# A nanobody against the ribonuclease P protein of Bifidobacterium adolescentis

The starting design is a nanobody that sits on a mostly helical face of its target, the ribonuclease P protein component of Bifidobacterium adolescentis. All structures and binding effects described here are computed rather than measured.

Target sequence: MERLKSHRDFVAVLKRRRRVSREDIVVHYLMHDDVVTGDTATVQGRRVGLAVSKAVGNAVTRNAVKRRFRVLARKYESLLPESCDIVLRAKPSAARADFLSLEQQMASCFEAVKRKTASRQ

Starting nanobody: QVQLQESGGGLVQAGGSLRLSCAASGYKYIPLRMAWYRQAPGKEREFVAAISIVGTPEYADSVKGRFTISRDNAKNTVYLQMNSLKPEDTAVYYCAASKHLYRGGLQYWGQGTQVTVSS

Numbering is sequential along each chain, not by an antibody scheme, and residues are the binder's unless marked as the target's.

In CDR1, K28 forms a salt bridge with target E23, and Y29 lies against target R22, Q105 and S108. I30 and framework N73 meet target E111, while L32 rests on target E103 and Q104. In CDR2, I53 and V54 cover a hydrophobic patch at target Y76 and L79. In CDR3, K99 and H100 make backbone hydrogen bonds with target Q104.

## Round 1: I to V at position 53

The shorter side chain ranks better, giving a new running best. V53 keeps target Y76 and L79 but gives up target A107, while I30 gains contact with target A107 and S108. Removing a methyl group may let CDR1 settle closer to that helix.

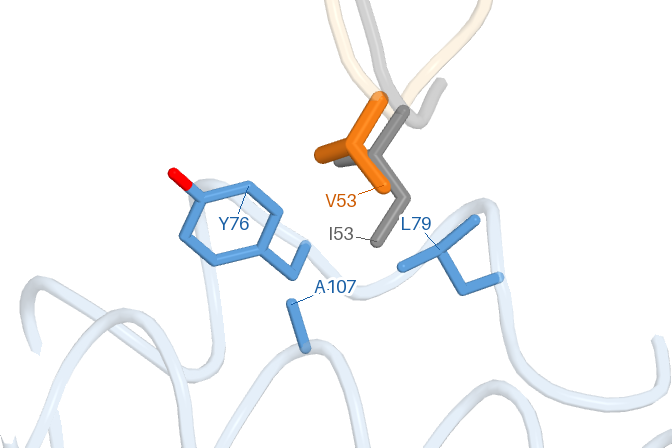
I to V at position 53 (old side chain gray, new orange) beside target Y76, L79 and A107 (blue). The close-ups each come from a single predicted structure, whose polar contacts are dashed; a bond that most other predictions lack is treated as absent in the text.

## Round 2: Y to E at position 29

With glutamate here, predicted binding is greatly reduced. Y29 spreads over target R22, Q104, Q105 and S108, whereas the variant cannot be placed reliably. A carboxylate apparently cannot replace the broad ring, even near an arginine.

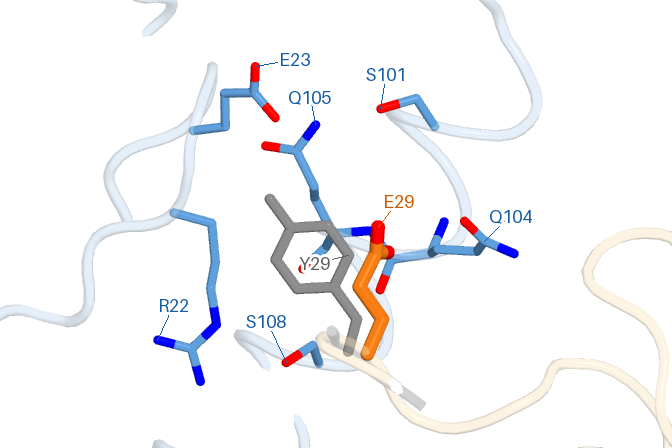
Y to E at position 29, overlaid on the earlier pose near target R22 and Q105.

## Round 3: K to Y at position 99

This aromatic replacement ranks far worse. K99 makes a backbone hydrogen bond with target Q104, and the variant has no dependable pose. The bulky ring may disturb the loop shape that presents this bond.

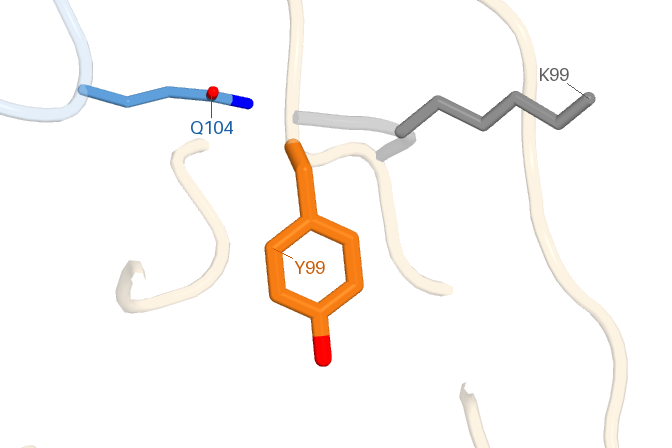
K to Y at position 99, overlaid on the earlier pose near target Q104.

## Round 4: Y to V at position 29, V to I at 54, Y to F at 102

The predicted effect of these changes is strongly negative. They alter the CDR1 ring, the contact with target Y76 and L79, and a glancing contact with target L100. Placement becomes uncertain, with loss of Y29 a plausible but unisolated cause.

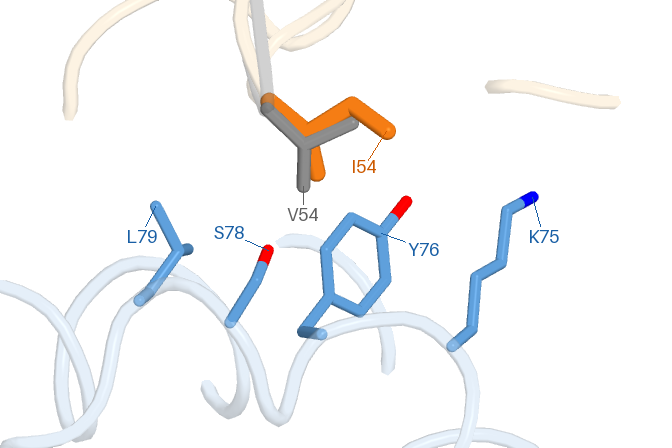
V to I at position 54, overlaid on the earlier pose near target Y76 and L79.

## Round 5: L to P at position 101

Proline is predicted to be highly deleterious. L101 only grazes target Q104, so its contacts do not explain the loss of a reliable pose. Proline restricts the backbone and may distort CDR3.

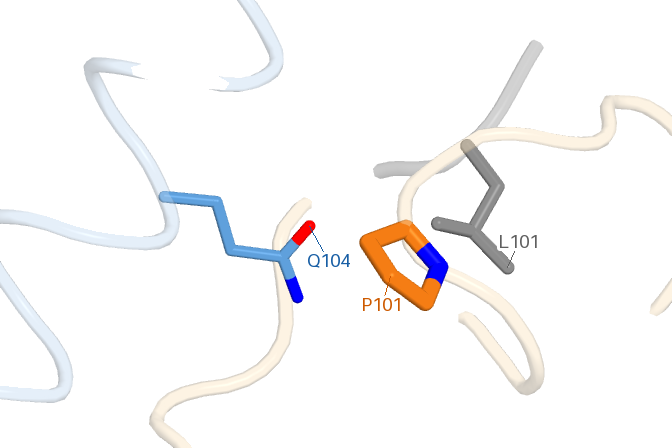
L to P at position 101 beside target Q104.

## Round 6: K to R at position 28, L to H at 32, V to I at 54

Together these rank far worse, with no convincing pose. The changes at 28 and 54 are conservative, while histidine brings polarity where L32 meets target Y76, E103 and Q104. Their effects cannot be separated.

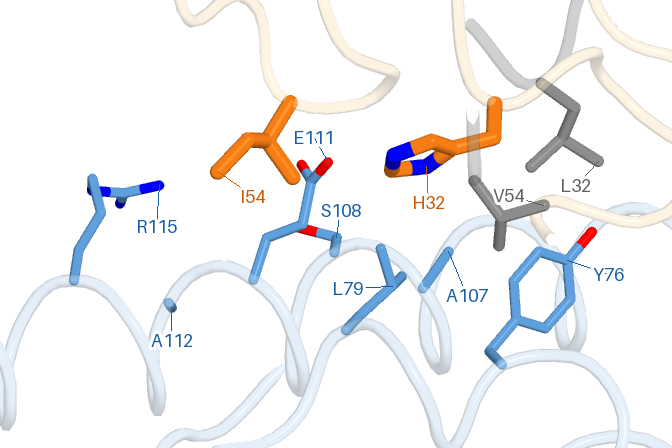
L to H at position 32 and V to I at 54, with target Y76, L79 and E111.

## Round 7: Y to N at position 29

Asparagine sharply reduces predicted binding and leaves the pose unresolved. Its small amide can form hydrogen bonds but probably cannot span target R22, Q104, Q105 and S108 as tyrosine does.

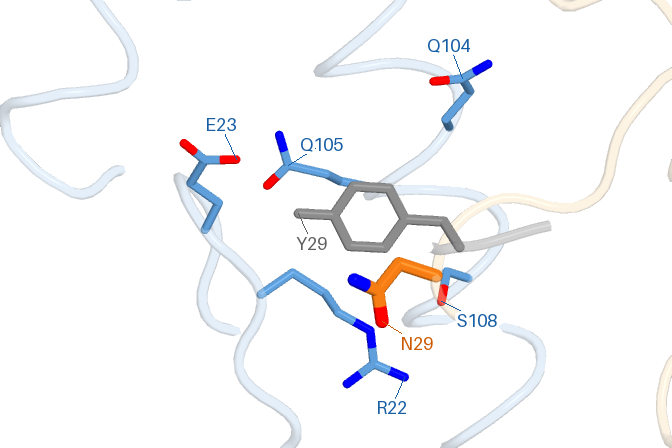
Y to N at position 29, overlaid on the earlier pose near target R22 and Q104.

## Round 8: K to H at position 28, Y to E at 29, I to S at 30

This CDR1 variant ranks far worse. It replaces the lysine paired with target E23, the tyrosine ring, and the isoleucine against target A107 and S108. No reliable pose emerges, as with E29 alone.

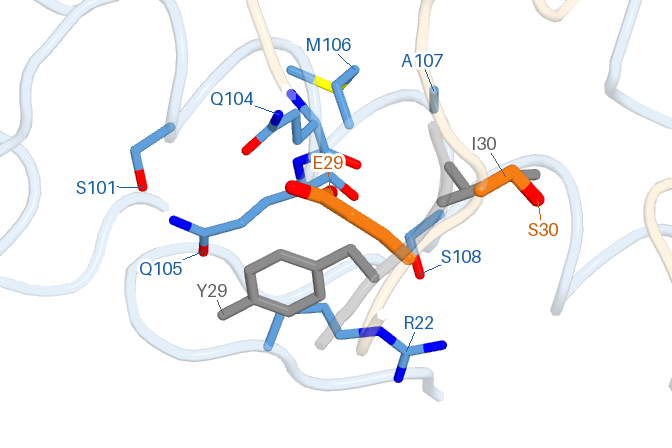
Y to E at position 29 and I to S at 30, overlaid on the earlier pose near target R22, A107 and S108.

## Round 9: T to N at position 56, Y to R at 102, R to K at 103

The predicted effect is positive, and all three changes enter the running best. Y102's light touch on target L100 and R103's salt bridge with target D98 disappear, and none of the new residues contacts the target steadily. The contacts do not explain the gain.

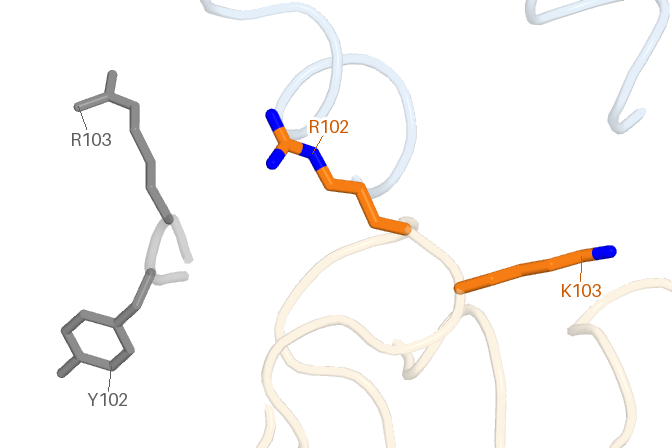
Y to R at position 102 and R to K at 103, with the old binder overlaid on the new pose and no target residue close enough to draw.

## Round 10: V to K at position 54, N to T at 56, L to P at 101

Predicted binding is much reduced, and placement is uncertain. Lysine would bring charge to target Y76 and L79, while positions 56 and 101 have no steady contact to lose. The proline, already unfavorable alone, may be enough.

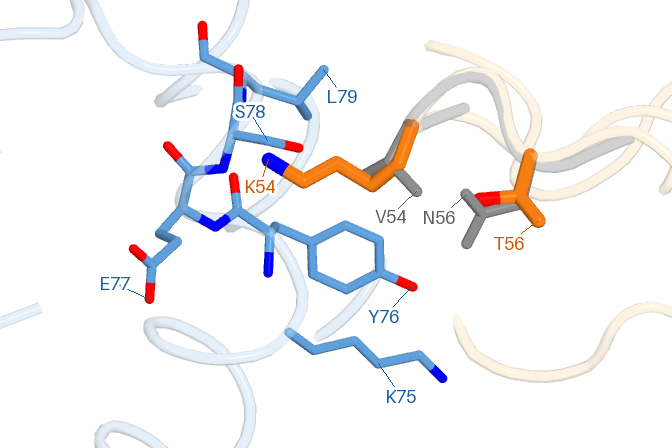
V to K at position 54 and N to T at 56, overlaid on the earlier pose near target Y76 and L79.

## Round 11: V to L at position 54, H to R at 100, L to P at 101

The combination ranks far worse and has no trustworthy pose. Leucine keeps a hydrophobic side chain for target Y76 and L79, but arginine replaces the histidine resting on target L100. Proline again confounds the comparison.

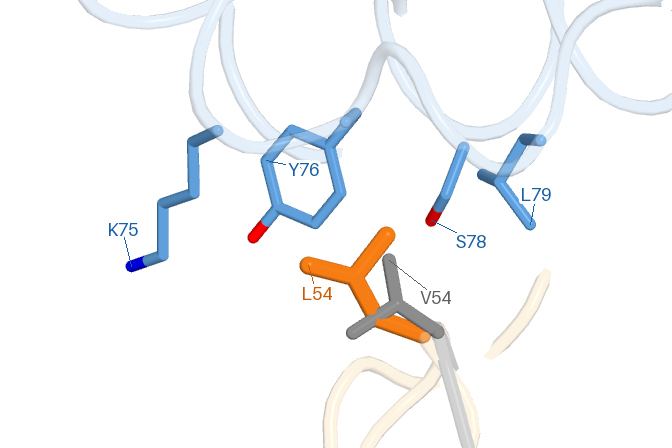
V to L at position 54, overlaid on the earlier pose near target Y76 and L79.

## Round 12: K to R at position 28, Y to Q at 29, V to W at 53

These changes are predicted to be strongly deleterious. The partner of target E23 is altered, the Y29 ring is lost, and tryptophan may crowd target Y76 and L79. With the pose unresolved and the changes combined, the cause stays open.

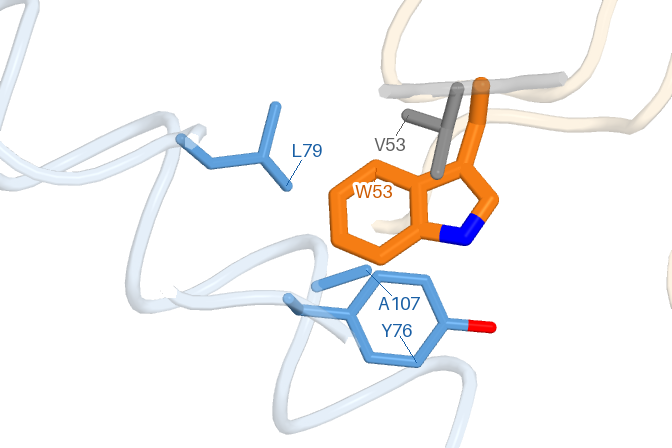
V to W at position 53, overlaid on the earlier pose near target Y76, L79 and A107.

## Round 13: H to R at position 100

Arginine on its own ranks far worse. H100 leans on target L100, and the variant cannot be positioned confidently. In this sequence context, a compact ring may suit the leucine better than a long cation.

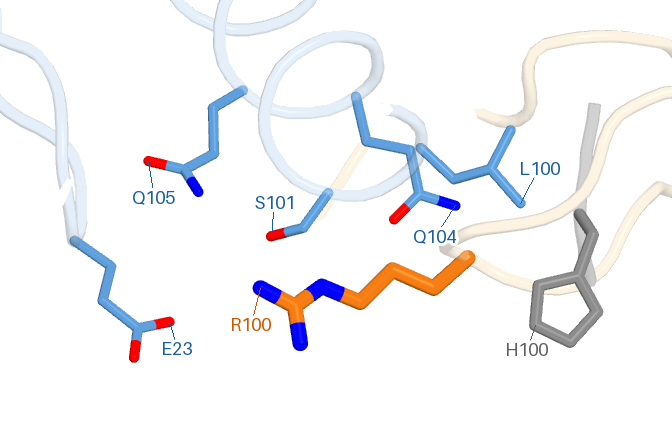
H to R at position 100, overlaid on the earlier pose near target L100 and Q104.

## Round 14: V to L at position 54, P to T at 57, Q to D at 107

Predicted binding is improved, and the running best takes all three changes. L54 keeps target Y76 and L79, positions 57 and 107 remain without steady contact, and K99 loses its backbone hydrogen bond with target Q104. Leucine may cover the patch more fully, though its contribution is not isolated.

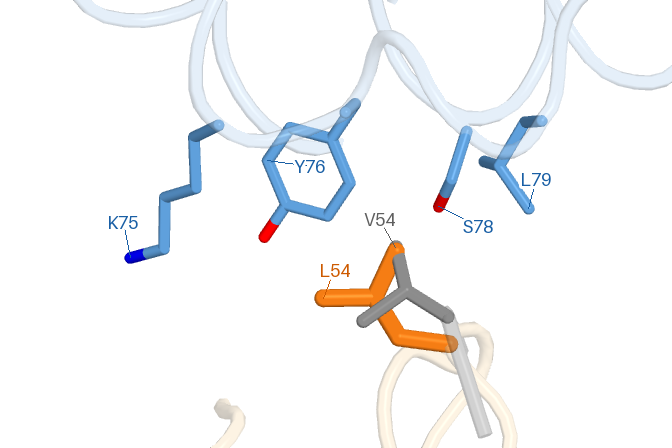
V to L at position 54 beside target Y76 and L79.

## Round 15: I to Q at position 30, L to F at 32, L to N at 101

Here the predicted effect is strongly negative, with no secure pose. I30 lies along target A107, S108 and E111, L32 meets target E103 and Q104, and L101 only brushes the surface. Added polarity at 30 or bulk at 32 could spoil the fit.

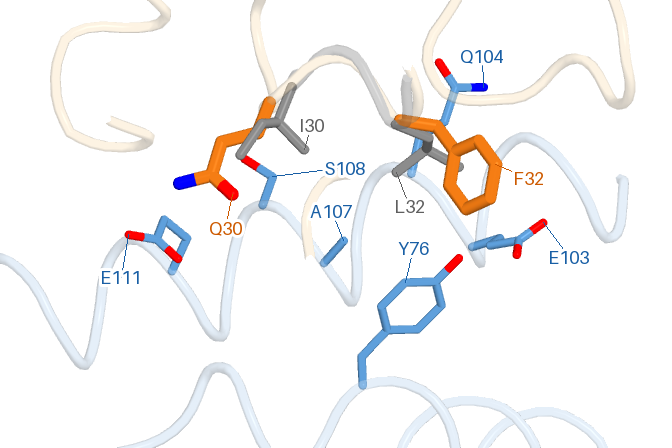
I to Q at position 30 and L to F at 32, overlaid on the earlier pose near target Q104 and A107.

## Round 16: Y to L at position 29

Leucine ranks far worse, leaving placement in doubt. Y29 now hydrogen-bonds to target E23 while resting on target R22, Q104 and Q105. Leucine has neither ring nor hydroxyl, suggesting that hydrophobicity alone is insufficient.

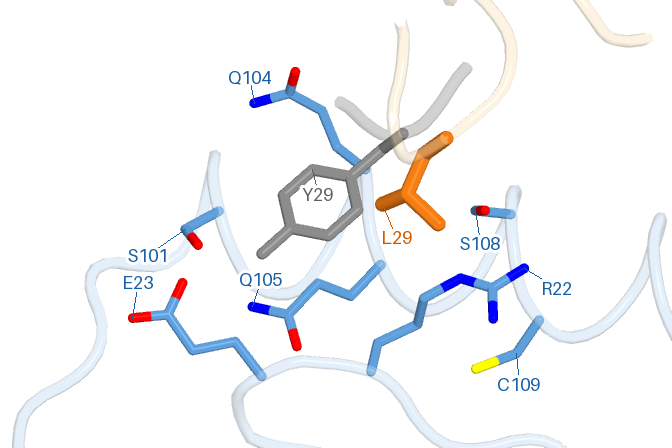
Y to L at position 29, overlaid on the earlier pose near target R22 and E23.

## Round 17: L to E at position 54

The acidic side chain greatly reduces predicted binding. E54 retains target Y76 but loses target L79, and K99 no longer rests on target Q104. A carboxylate is probably costly to desolvate against this nonpolar patch.

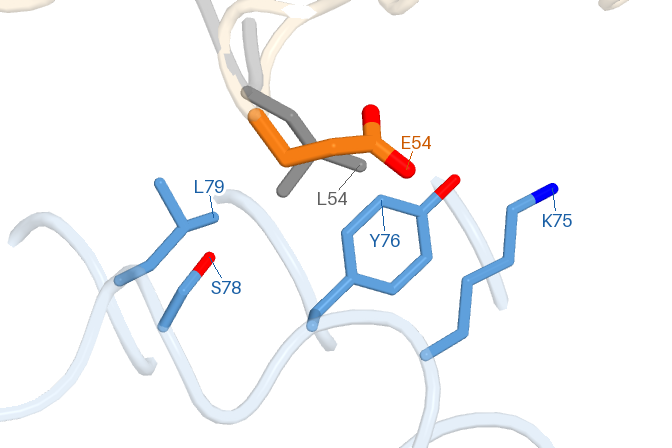
L to E at position 54 beside target Y76 and L79.

## Round 18: Y to H at position 29, L to I at 54, K to Y at 99

This set ranks far worse and yields no reliable pose. It shrinks the ring beside target R22, reshapes the side chain on target Y76 and L79, and replaces the lysine on target Q104. Y99 is already unfavorable alone, so histidine cannot be judged separately.

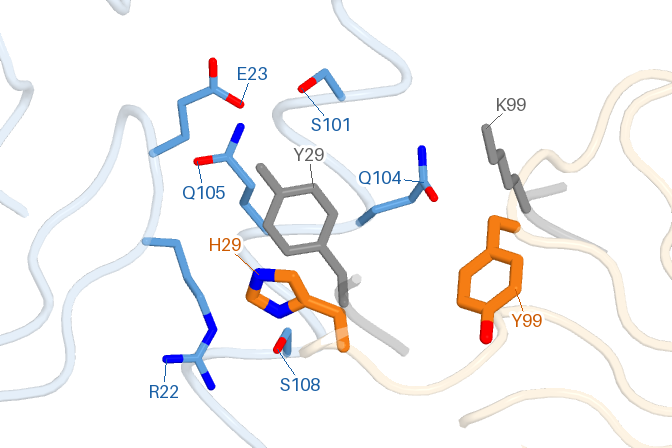
Y to H at position 29 and K to Y at 99, overlaid on the earlier pose near target R22 and Q104.

## Round 19: N to K at position 56, H to R at 100, L to E at 101

The changes are predicted to be about neutral, and the running best stands. K56 makes no steady contact, and R100 keeps target L100. Where L101 only skims the surface, E101 forms a salt bridge with target K75 but approaches the like charge of target E103. Arginine's tolerance here, unlike in round 13, may reflect that bridge or the altered background.

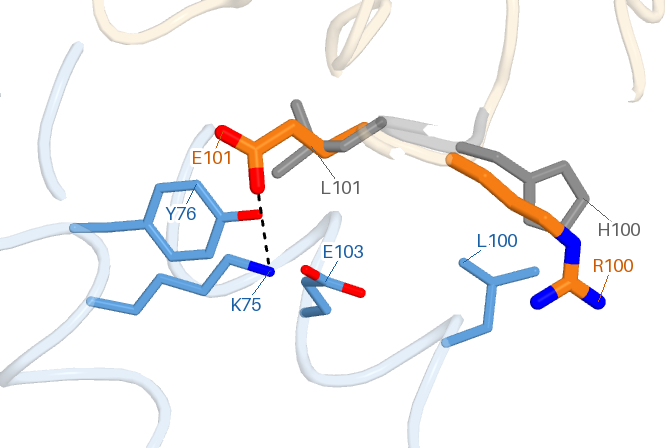
H to R at position 100 and L to E at 101, with target K75, L100 and E103.

## The final design and what the target favors

The overall best is the design from round 14, which ranks far better than the start and has a confidently predicted interface. It carries V53, L54, N56, T57, R102, K103 and D107.

Final nanobody: QVQLQESGGGLVQAGGSLRLSCAASGYKYIPLRMAWYRQAPGKEREFVAAISVLGNTEYADSVKGRFTISRDNAKNTVYLQMNSLKPEDTAVYYCAASKHLRKGGLDYWGQGTQVTVSS

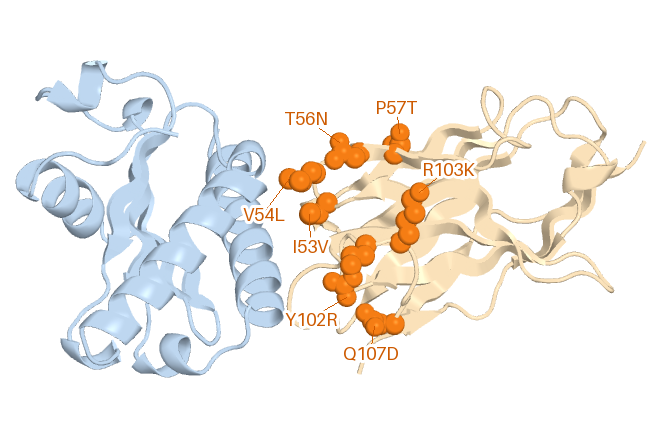
The final complex, with the target pale blue, the binder pale orange and side chains that differ from the start as orange spheres.

In CDR1, the predictions favor tyrosine at 29, lying across target R22, Q104 and Q105. Around it, the best design keeps lysine at 28 for target E23 and aliphatic residues at 30 and 32 along the helix, though none of these is tested alone. Framework N73 adds a hydrogen bond to target E111.

Target Y76 and L79 favor modest hydrophobic side chains, with valine at 53 and leucine at 54 in the best design. In CDR3, the predictions favor K99 against target Q104 and H100 against target L100, with arginine at 100 tolerated in only one combination. They argue against removing the ring at 29, placing charge at 54, and introducing tyrosine at 99 or proline at 101.